# Reshaping a minibinder for a PucR family regulator

The target is a PucR family transcriptional regulator from Nocardia.

Target sequence: MIAENMPDTFAATITFAACDQLPTAVTHADELLEIVLRLGLRPGLYRFQDLALEYQLTRPGPARDRLAAEIAQLNSRSKLRETLRSYIASNGSRGCTARSLKVHPNTVDYRLSQITRLTGSNPVHPEGMWRLRSALLVHTFLETRPVAGADSVGYHDSTGRG

Starting binder sequence: PSLYAIITVSDGGGTIRYEGELDEEALKKQLAAVRPAVVKALREKSAKDGKLSEAEIKRRADKFIALLQKAVDDYDKTDADFFANVGLLLDD

Folding the sequences together gives this model.
């Protein structure tokens, strides 16, 4: 169901580093590409600044764990998750959400109230929307499997620097 | 010290990483050497997953090389100064 629309073009990440920081930079480039693939972002070339927020939100640690836990209340409630994703994708438009899900707008209102009750964050308000968008991002990342490591195509140095 | 570009590319099934010094002439030579590897990877994927014509394989390889060239062309001193400091922010 996920990631069926990636095969037509390449996803790429680019990182720059001084020679003595290459091992760290390689790790960071791989992490950025993993983010692109696991979140199902559009094919294209991504630099670090394009993914800075996603990078911060997906770092292993207590902050990521807390965000994942906030959305975990919706794990068995697929219709609520679907409604939340549509509401976020519609930038908080009740009407667009209702049309996308093919439900009455009152059904969207009810489901948003249930999301608030279960997660403690109200998506109708800016703070709740931001929190739930972040938590959903982390949830999506964690539900997909990590990608395989990269095959390297080496540098052929004609000047002998380094 | 010289700056290096690390470019990691995936088509969803396989991943290729390019590591090269950010010197324009060296990078042009490296990009030309990368194209045969990309074509080979696309042919191998086409044999397993489905049919890409040779024309489509070449088109996708050329698009990949163009993306790498664009990343190099868009690089400038402002980005270099930014990246010199990003290493401090990303080190754990």
């Amino acid at each position: 169901m996920i990631a069926e629309n990636m095969p037509d073009t390449f996803a790429a990440t680019i990182t720059f580093a001084a020679c003595d920081q290459l091992p760290t930079a390689v790790t960071h480039a791989d992490e950025l590409l993993e983010i692109v693939l696991r979140l199902g972002l559009r094919p294209g070339l991504y630099r670090f600044q394009d993914l800075a927020l996603e990078y911060q939100l997906t770092r292993p640690g207590p902050a990521r764990d807390r965000l994942a836990a906030e959305i975990a209340q919706l794990n068995s409630r697929s219709k609520l998750r679907e409604t939340l994703r549509s509401y976020i994708a519609s930038n908080g438009s009740r009407g667009c959400t209702a049309r996308s899900l093919k439900v009455h707008p009152n059904t969207v209102d009810y489901r948003l109230s249930q999301i608030t009750r279960l997660t403690g964050s109200n998506p109708v308000h800016p703070e709740g929307m931001w929190r739930l968008r972040s938590a959903l991002l982390v949830h999506t990342f964690l539900e997909t499997r990590p990608v395989a490591g990269a095959d390297s195509v080496g540098y052929h140095d004609s000047t002998g620097r380094g | 010290p010289s700056l290096y570009a690390i470019i990691t590319v995936s088509d969803g099934g396989g991943t290729i990483r390019y590591e090269g010094e950010l010197d324009e002439e060296a990078l042009k030579k490296q990009l030309a050497a990368v194209r045969p590897a990309v074509v080979k990877a696309l042919r191998e994927k086409s044999a397993k997953d489905g049919k890409l014509s040779e024309a489509e394989i070449k088109r996708r390889a050329d698009k990949f090389i163009a993306l790498l060239q664009k990343a190099v062309d868009d690089y400038d001193k402002t980005d270099a100064d930014f990246f010199a400091n990003v290493g401090l922010l990303l080190d754990d």

Every complex described here is a computed model, so both the structures and the binding outcomes are predictions, not measurements.

## 1. E21N + Q30K

Q: What does E21N + Q30K do in the binder's second strand and first helix?

A: The mutant ranks about level with the starting design, which remains the reference. Binder Q30 rests against target Y155, a contact lysine loses, while position 21 has no steady partner either way. Glutamine's contact appears to contribute little.

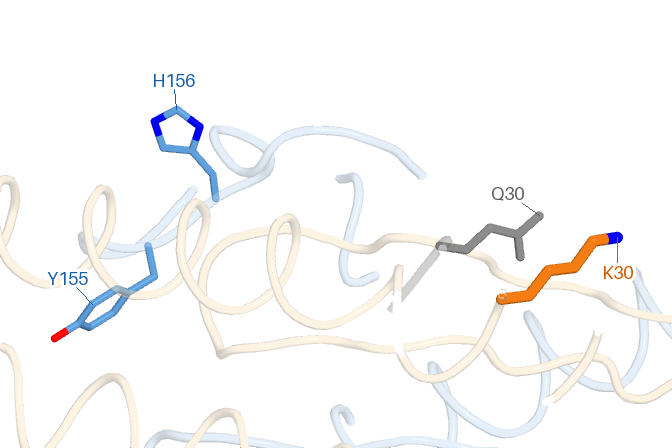
Q30K near target Y155 and H156, with the old side chain gray, the new one orange and target residues blue. Dashes in these pictures mark polar contacts in a single prediction; the text goes by what most predictions agree on, which may be fewer bonds.

## 2. D11L

Q: How does D11L fare in the loop after the binder's first strand?

A: It ranks higher and becomes the reference. Both side chains lie against target F10, but nonpolar leucine probably suits that aromatic ring better than charged aspartate. The binder also shifts, bringing its A71 against target L45 while loosening some first-strand contacts.

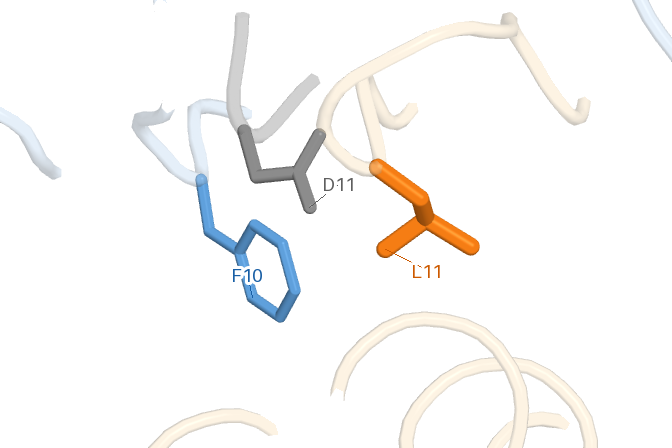
D11L beside target F10, with the old binder overlaid on the new pose.

## 3. L3G + A71K

Q: What follows from L3G + A71K, in the first strand and second helix?

A: The pair is computed to be strongly unfavorable and is dropped. In the reference, binder L3 touches target A18, and binder A71 nestles against target I14 and L45. The mutant cannot be placed reliably. Glycine removes packing and lysine brings bulk and charge to a nonpolar patch, so either could be responsible.

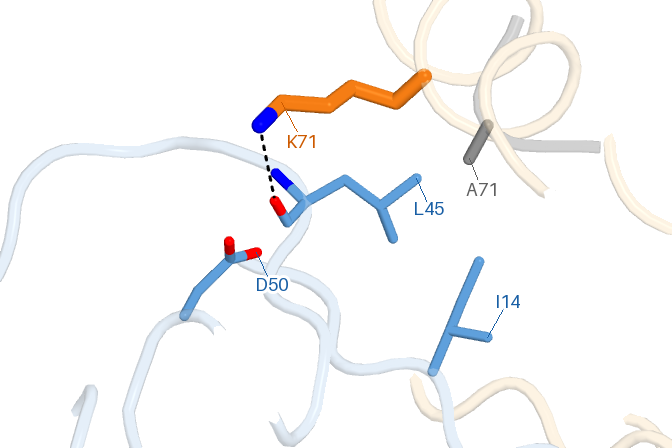
A71K with target I14, L45 and D50.

## 4. I7V

Q: Does I7V, in the first strand, change the ranking?

A: Hardly at all, and the reference stays. Valine still reaches target I14, suggesting that either branched, nonpolar side chain serves here.

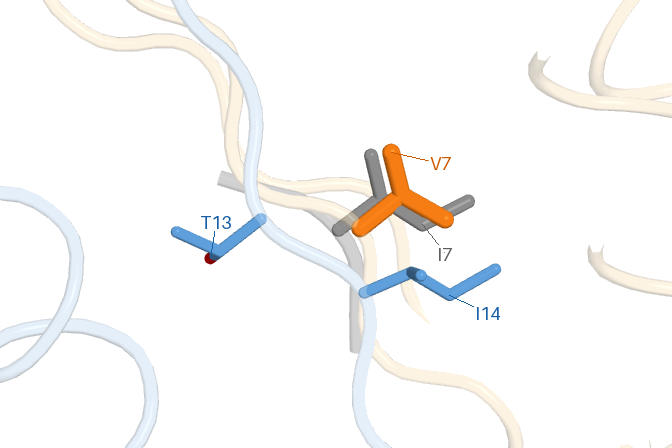
I7V beside target T13 and I14.

## 5. G20A + K45Q

Q: Where does G20A + K45Q, in the second strand and first helix, land?

A: It ranks about the same and is not kept. Binder K45 forms a salt bridge with target D8, whereas glutamine only grazes target D8 and T9. Position 20 has no lasting contact in either form. The salt bridge seems dispensable.

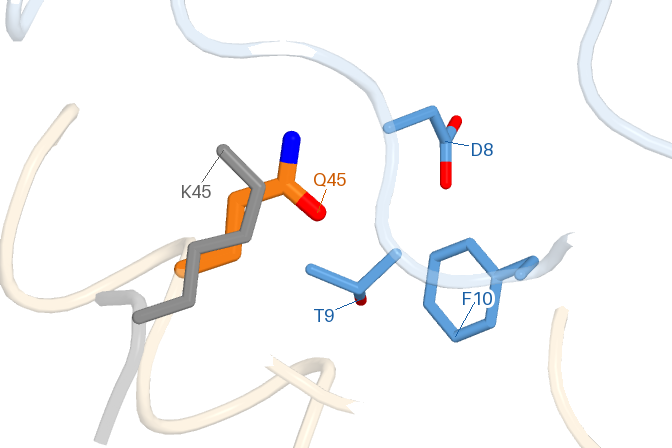
K45Q near target D8, T9 and F10.

## 6. L11V + L90N

Q: What about L11V + L90N, in the loop after the first strand and in the second helix?

A: The pair is computed to be roughly neutral, so both leucines stay. Valine keeps the contact with target F10, consistent with a general preference for nonpolar side chains there. Neither residue at binder position 90 steadily engages the target.

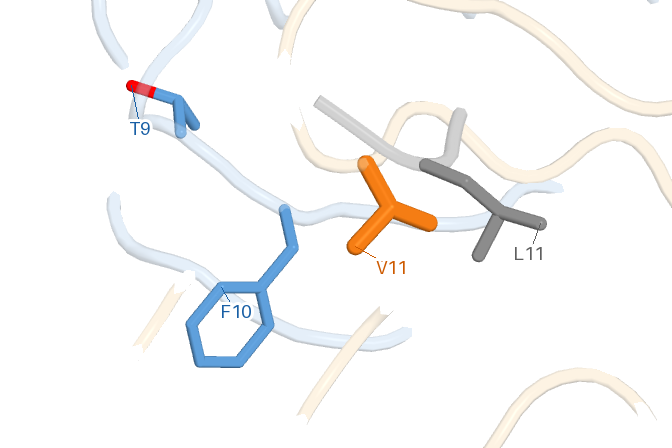
L11V next to target T9 and F10.

## 7. I6M + L42A

Q: How does I6M + L42A, in the first strand and first helix, compare?

A: This mutant ranks lower and is set aside. Binder I6 pairs its backbone with target T15 and fits against target L22, A25 and V26, while binder L42 meets target F10. No dependable arrangement emerges for the mutant. Losing a strand-friendly branched residue, or cover for the ring, might explain this.

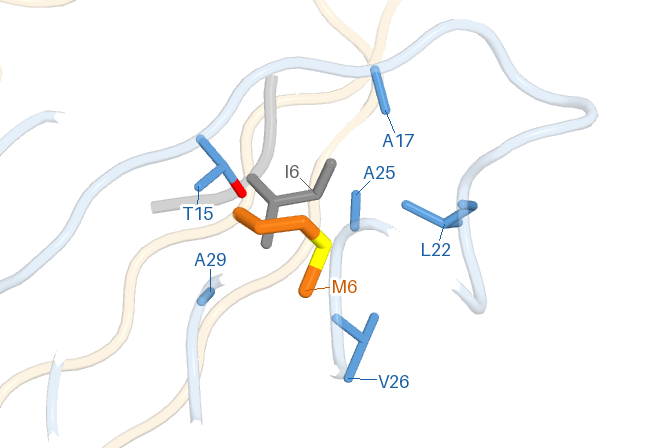
I6M among target T15, A17, L22, A25, V26 and A29.

## 8. V9P + L42M

Q: What happens with V9P + L42M, in the same strand and helix?

A: The mutant ranks far lower, leaving the reference unchanged. Binder V9 and L42 touch target A12 and F10 respectively, but the mutant's placement is uncertain. Proline lacks a backbone amide hydrogen and may distort the pairing strand, although its effect cannot be separated from methionine's.

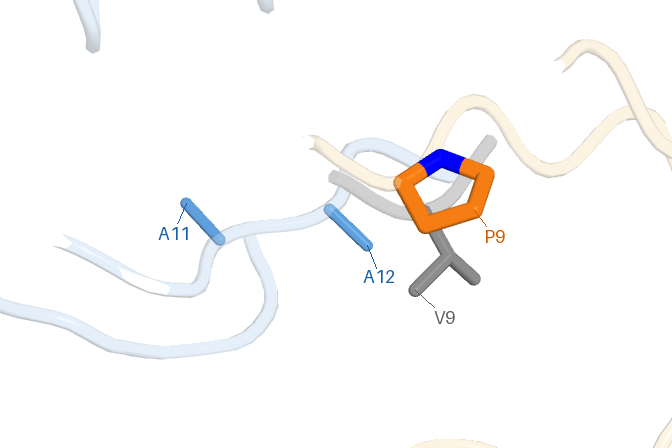
V9P beside target A11 and A12.

## 9. V9L

Q: And V9L alone, at that first-strand position?

A: It is computed to be favorable and is carried forward. Like valine, leucine sits against target A12. Its extra reach may fill the space better, though no new partner appears and binder A71 loses touch with target L45.

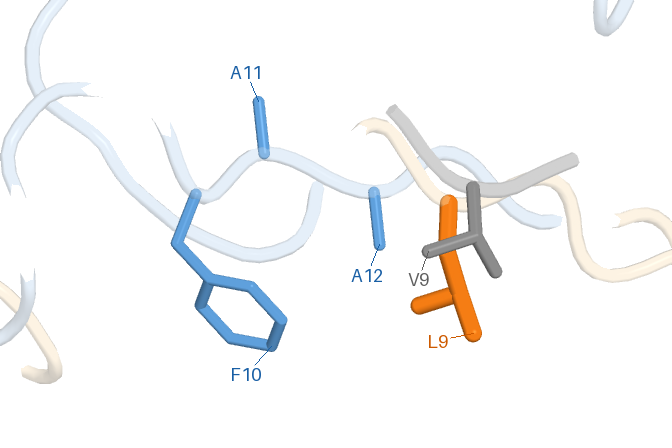
V9L with target F10, A11 and A12.

## 10. T8H + T15H

Q: What does T8H + T15H do across the binder's two strands?

A: It ranks far lower and is discarded. Binder T8 pairs with the backbone of target T13 and touches target L33, while binder T15 lies against target G149. With the histidines, the model finds no convincing fit. One or both rings may be too bulky.

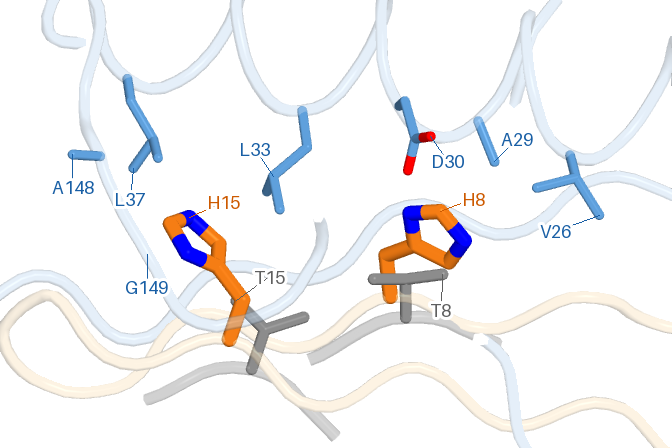
T8H + T15H amid target V26, A29, D30, L33, L37, A148 and G149.

## 11. T8N + I16T

Q: How does T8N + I16T fare in those same strands?

A: The mutant ranks higher and takes over as the reference. Binder N8 keeps the pairing with target T13 and the contact with target L33, adding hydrogen bonds to target D30 and the backbone of target A29. Binder position 16 goes from no steady contact to brushing target A150, D151 and V153. The amide's new bonds are a plausible cause, but neither replacement is tested alone.

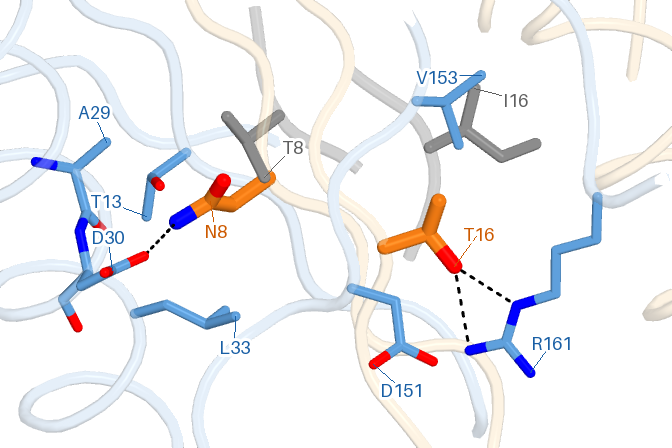
T8N + I16T with target T13, A29, D30, L33, D151 and V153.

## 12. S10N + E19I + D23Q + F83V

Q: What comes of S10N + E19I + D23Q + F83V, spanning both strands, a loop and the second helix?

A: Together they are computed to be favorable, and all are kept. Binder N10 preserves serine's backbone pairing with target A11 and its contacts with target L33 and L37. Binder I19, like the glutamate before it, only skims the target, and position 23 remains without a steady partner. Binder V83 reaches target Y46 and D50, where phenylalanine has no stable contact. No single replacement can take the credit.

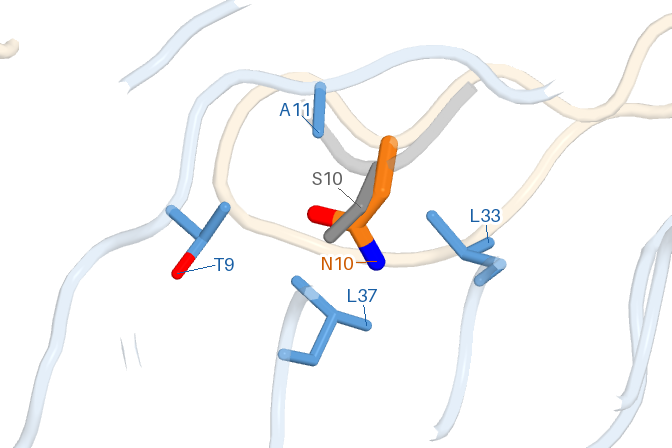
S10N near target T9, A11, L33 and L37.

## 13. A26F + A41N

Q: How does the first helix take A26F + A41N?

A: The mutant ranks lower, so both alanines stay. Binder A41 sits against target F10, but asparagine only grazes target T9 and F10. Position 26 makes no steady contact before or after. A polar amide may suit the ring poorly, though A26F could also contribute.

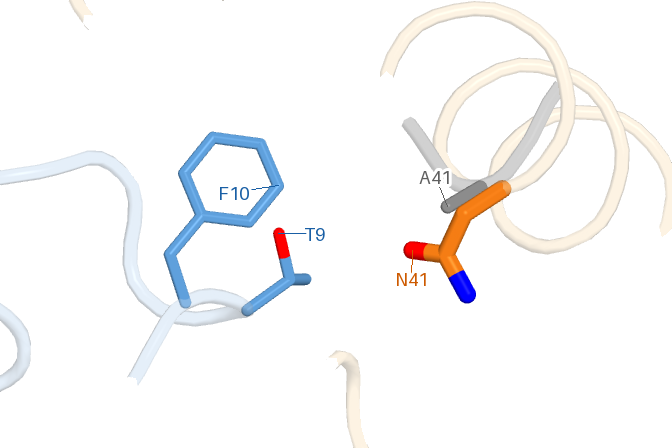
A41N by target T9 and F10, with the old binder overlaid on the new pose.

## 14. Y18Q + V83I

Q: What is the effect of Y18Q + V83I, in the second strand and second helix?

A: The ranking is essentially unchanged, and the reference stands. Binder Q18 gains a contact with target V153, while I83 loses valine's contacts with target Y46 and D50. These changes may cancel, or both may matter little.

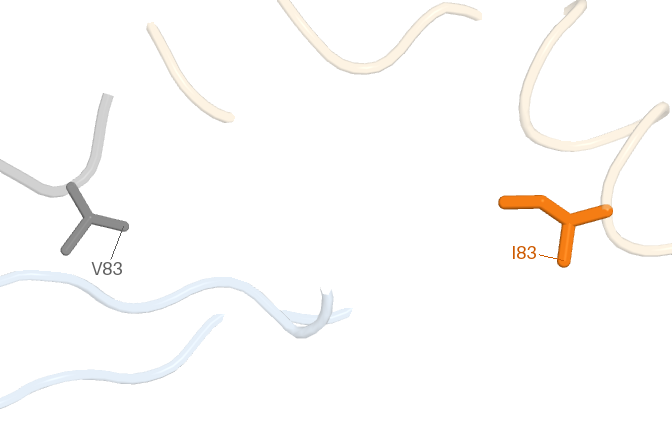
V83I with the old binder overlaid on the new pose and no target residue near enough to draw.

## 15. L9F

Q: Where does the first-strand replacement L9F rank?

A: Lower, so leucine stays. Phenylalanine still touches target A12, but the binder shifts, separating its L3 from target A18 and its N10 from target L33. The ring may be too large or rigid for a space that accommodates leucine.

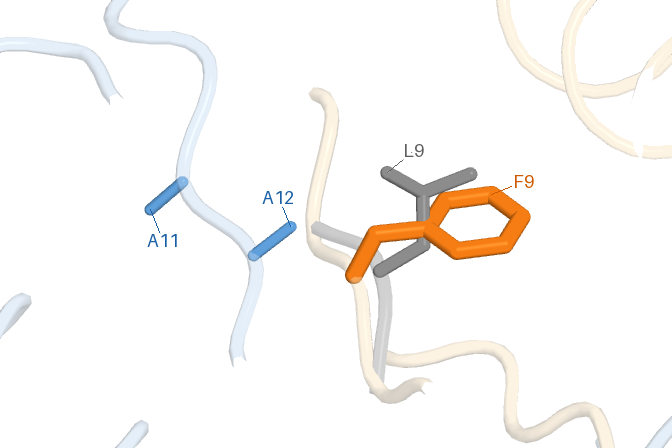
L9F beside target A11 and A12.

## 16. E21Q

Q: What does E21Q do in the second strand?

A: It is computed to be about neutral and is not adopted. Neither residue holds a steady target contact, so the charge seems unimportant here, in line with the earlier asparagine mutant.

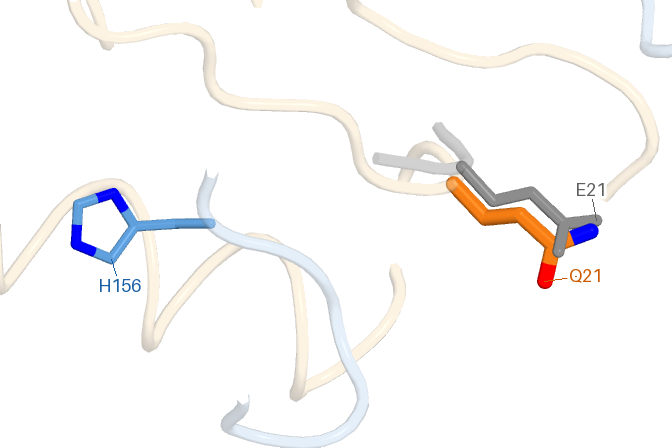
E21Q near target H156.

## 17. Q30M + K45E

Q: How does Q30M + K45E, in the first helix, compare?

A: The pair ranks higher and joins the reference. Binder M30 lies against target Y155, whereas glutamine by now has no steady partner. Binder position 45 trades target D8 for P7, and binder R17 gains a hydrogen bond to target S152. Methionine may suit the tyrosine ring better than glutamine or lysine, but its share is not isolated.

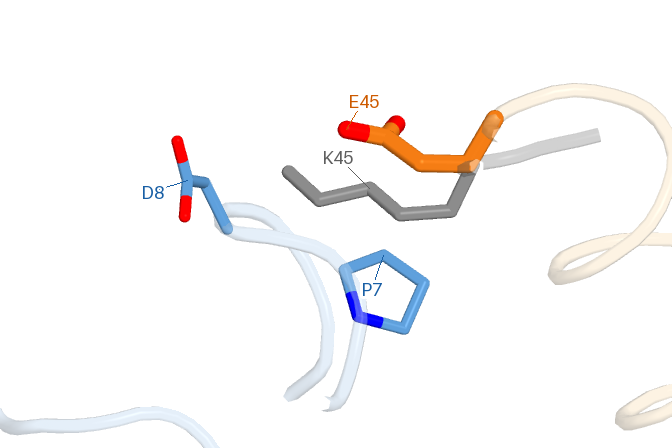
K45E beside target P7 and D8.

## What the target wants

The best design carries T8N + V9L + S10N + D11L + I16T + E19I + D23Q + Q30M + K45E + F83V. It ranks far higher than the start, with a confidently predicted interface.

Final binder sequence: PSLYAIINLNLGGGTTRYIGELQEEALKKMLAAVRPAVVKALREESAKDGKLSEAEIKRRADKFIALLQKAVDDYDKTDADFVANVGLLLDD

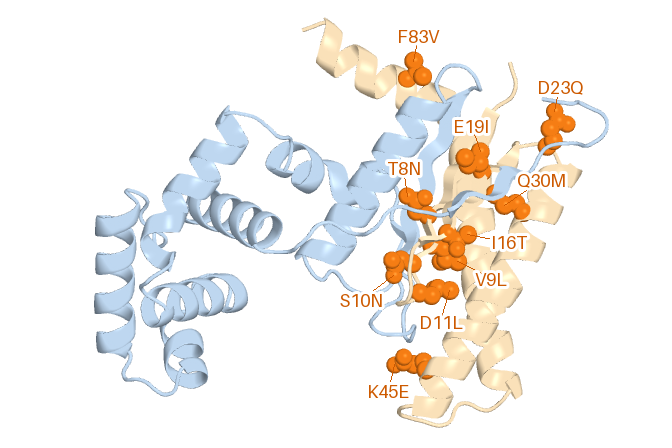
The final complex, with the target pale blue, the binder pale orange and changed side chains as orange spheres.

The predictions favor backbone pairing along both binder strands. Binder positions 4, 6, 8 and 10 pair with target A17, T15, T13 and A11, while the second strand follows target D151 to Y155 and its R17 forms a salt bridge with target D30.

On that framework, they favor isoleucine at binder position 6, isoleucine or valine at 7, and leucine at 9. Target F10 appears to want nonpolar neighbors, including leucine or valine at binder position 11. A hydrogen-bonding asparagine at 8 and a methionine at 30 also look useful, though each arrives with another replacement.

The models disfavor phenylalanine at binder position 9. With less certainty, since they come from paired replacements, they also argue against proline at 9, histidines at 8 and 15, asparagine at 41, lysine at 71, and stripping away the leucines at 3 and 42.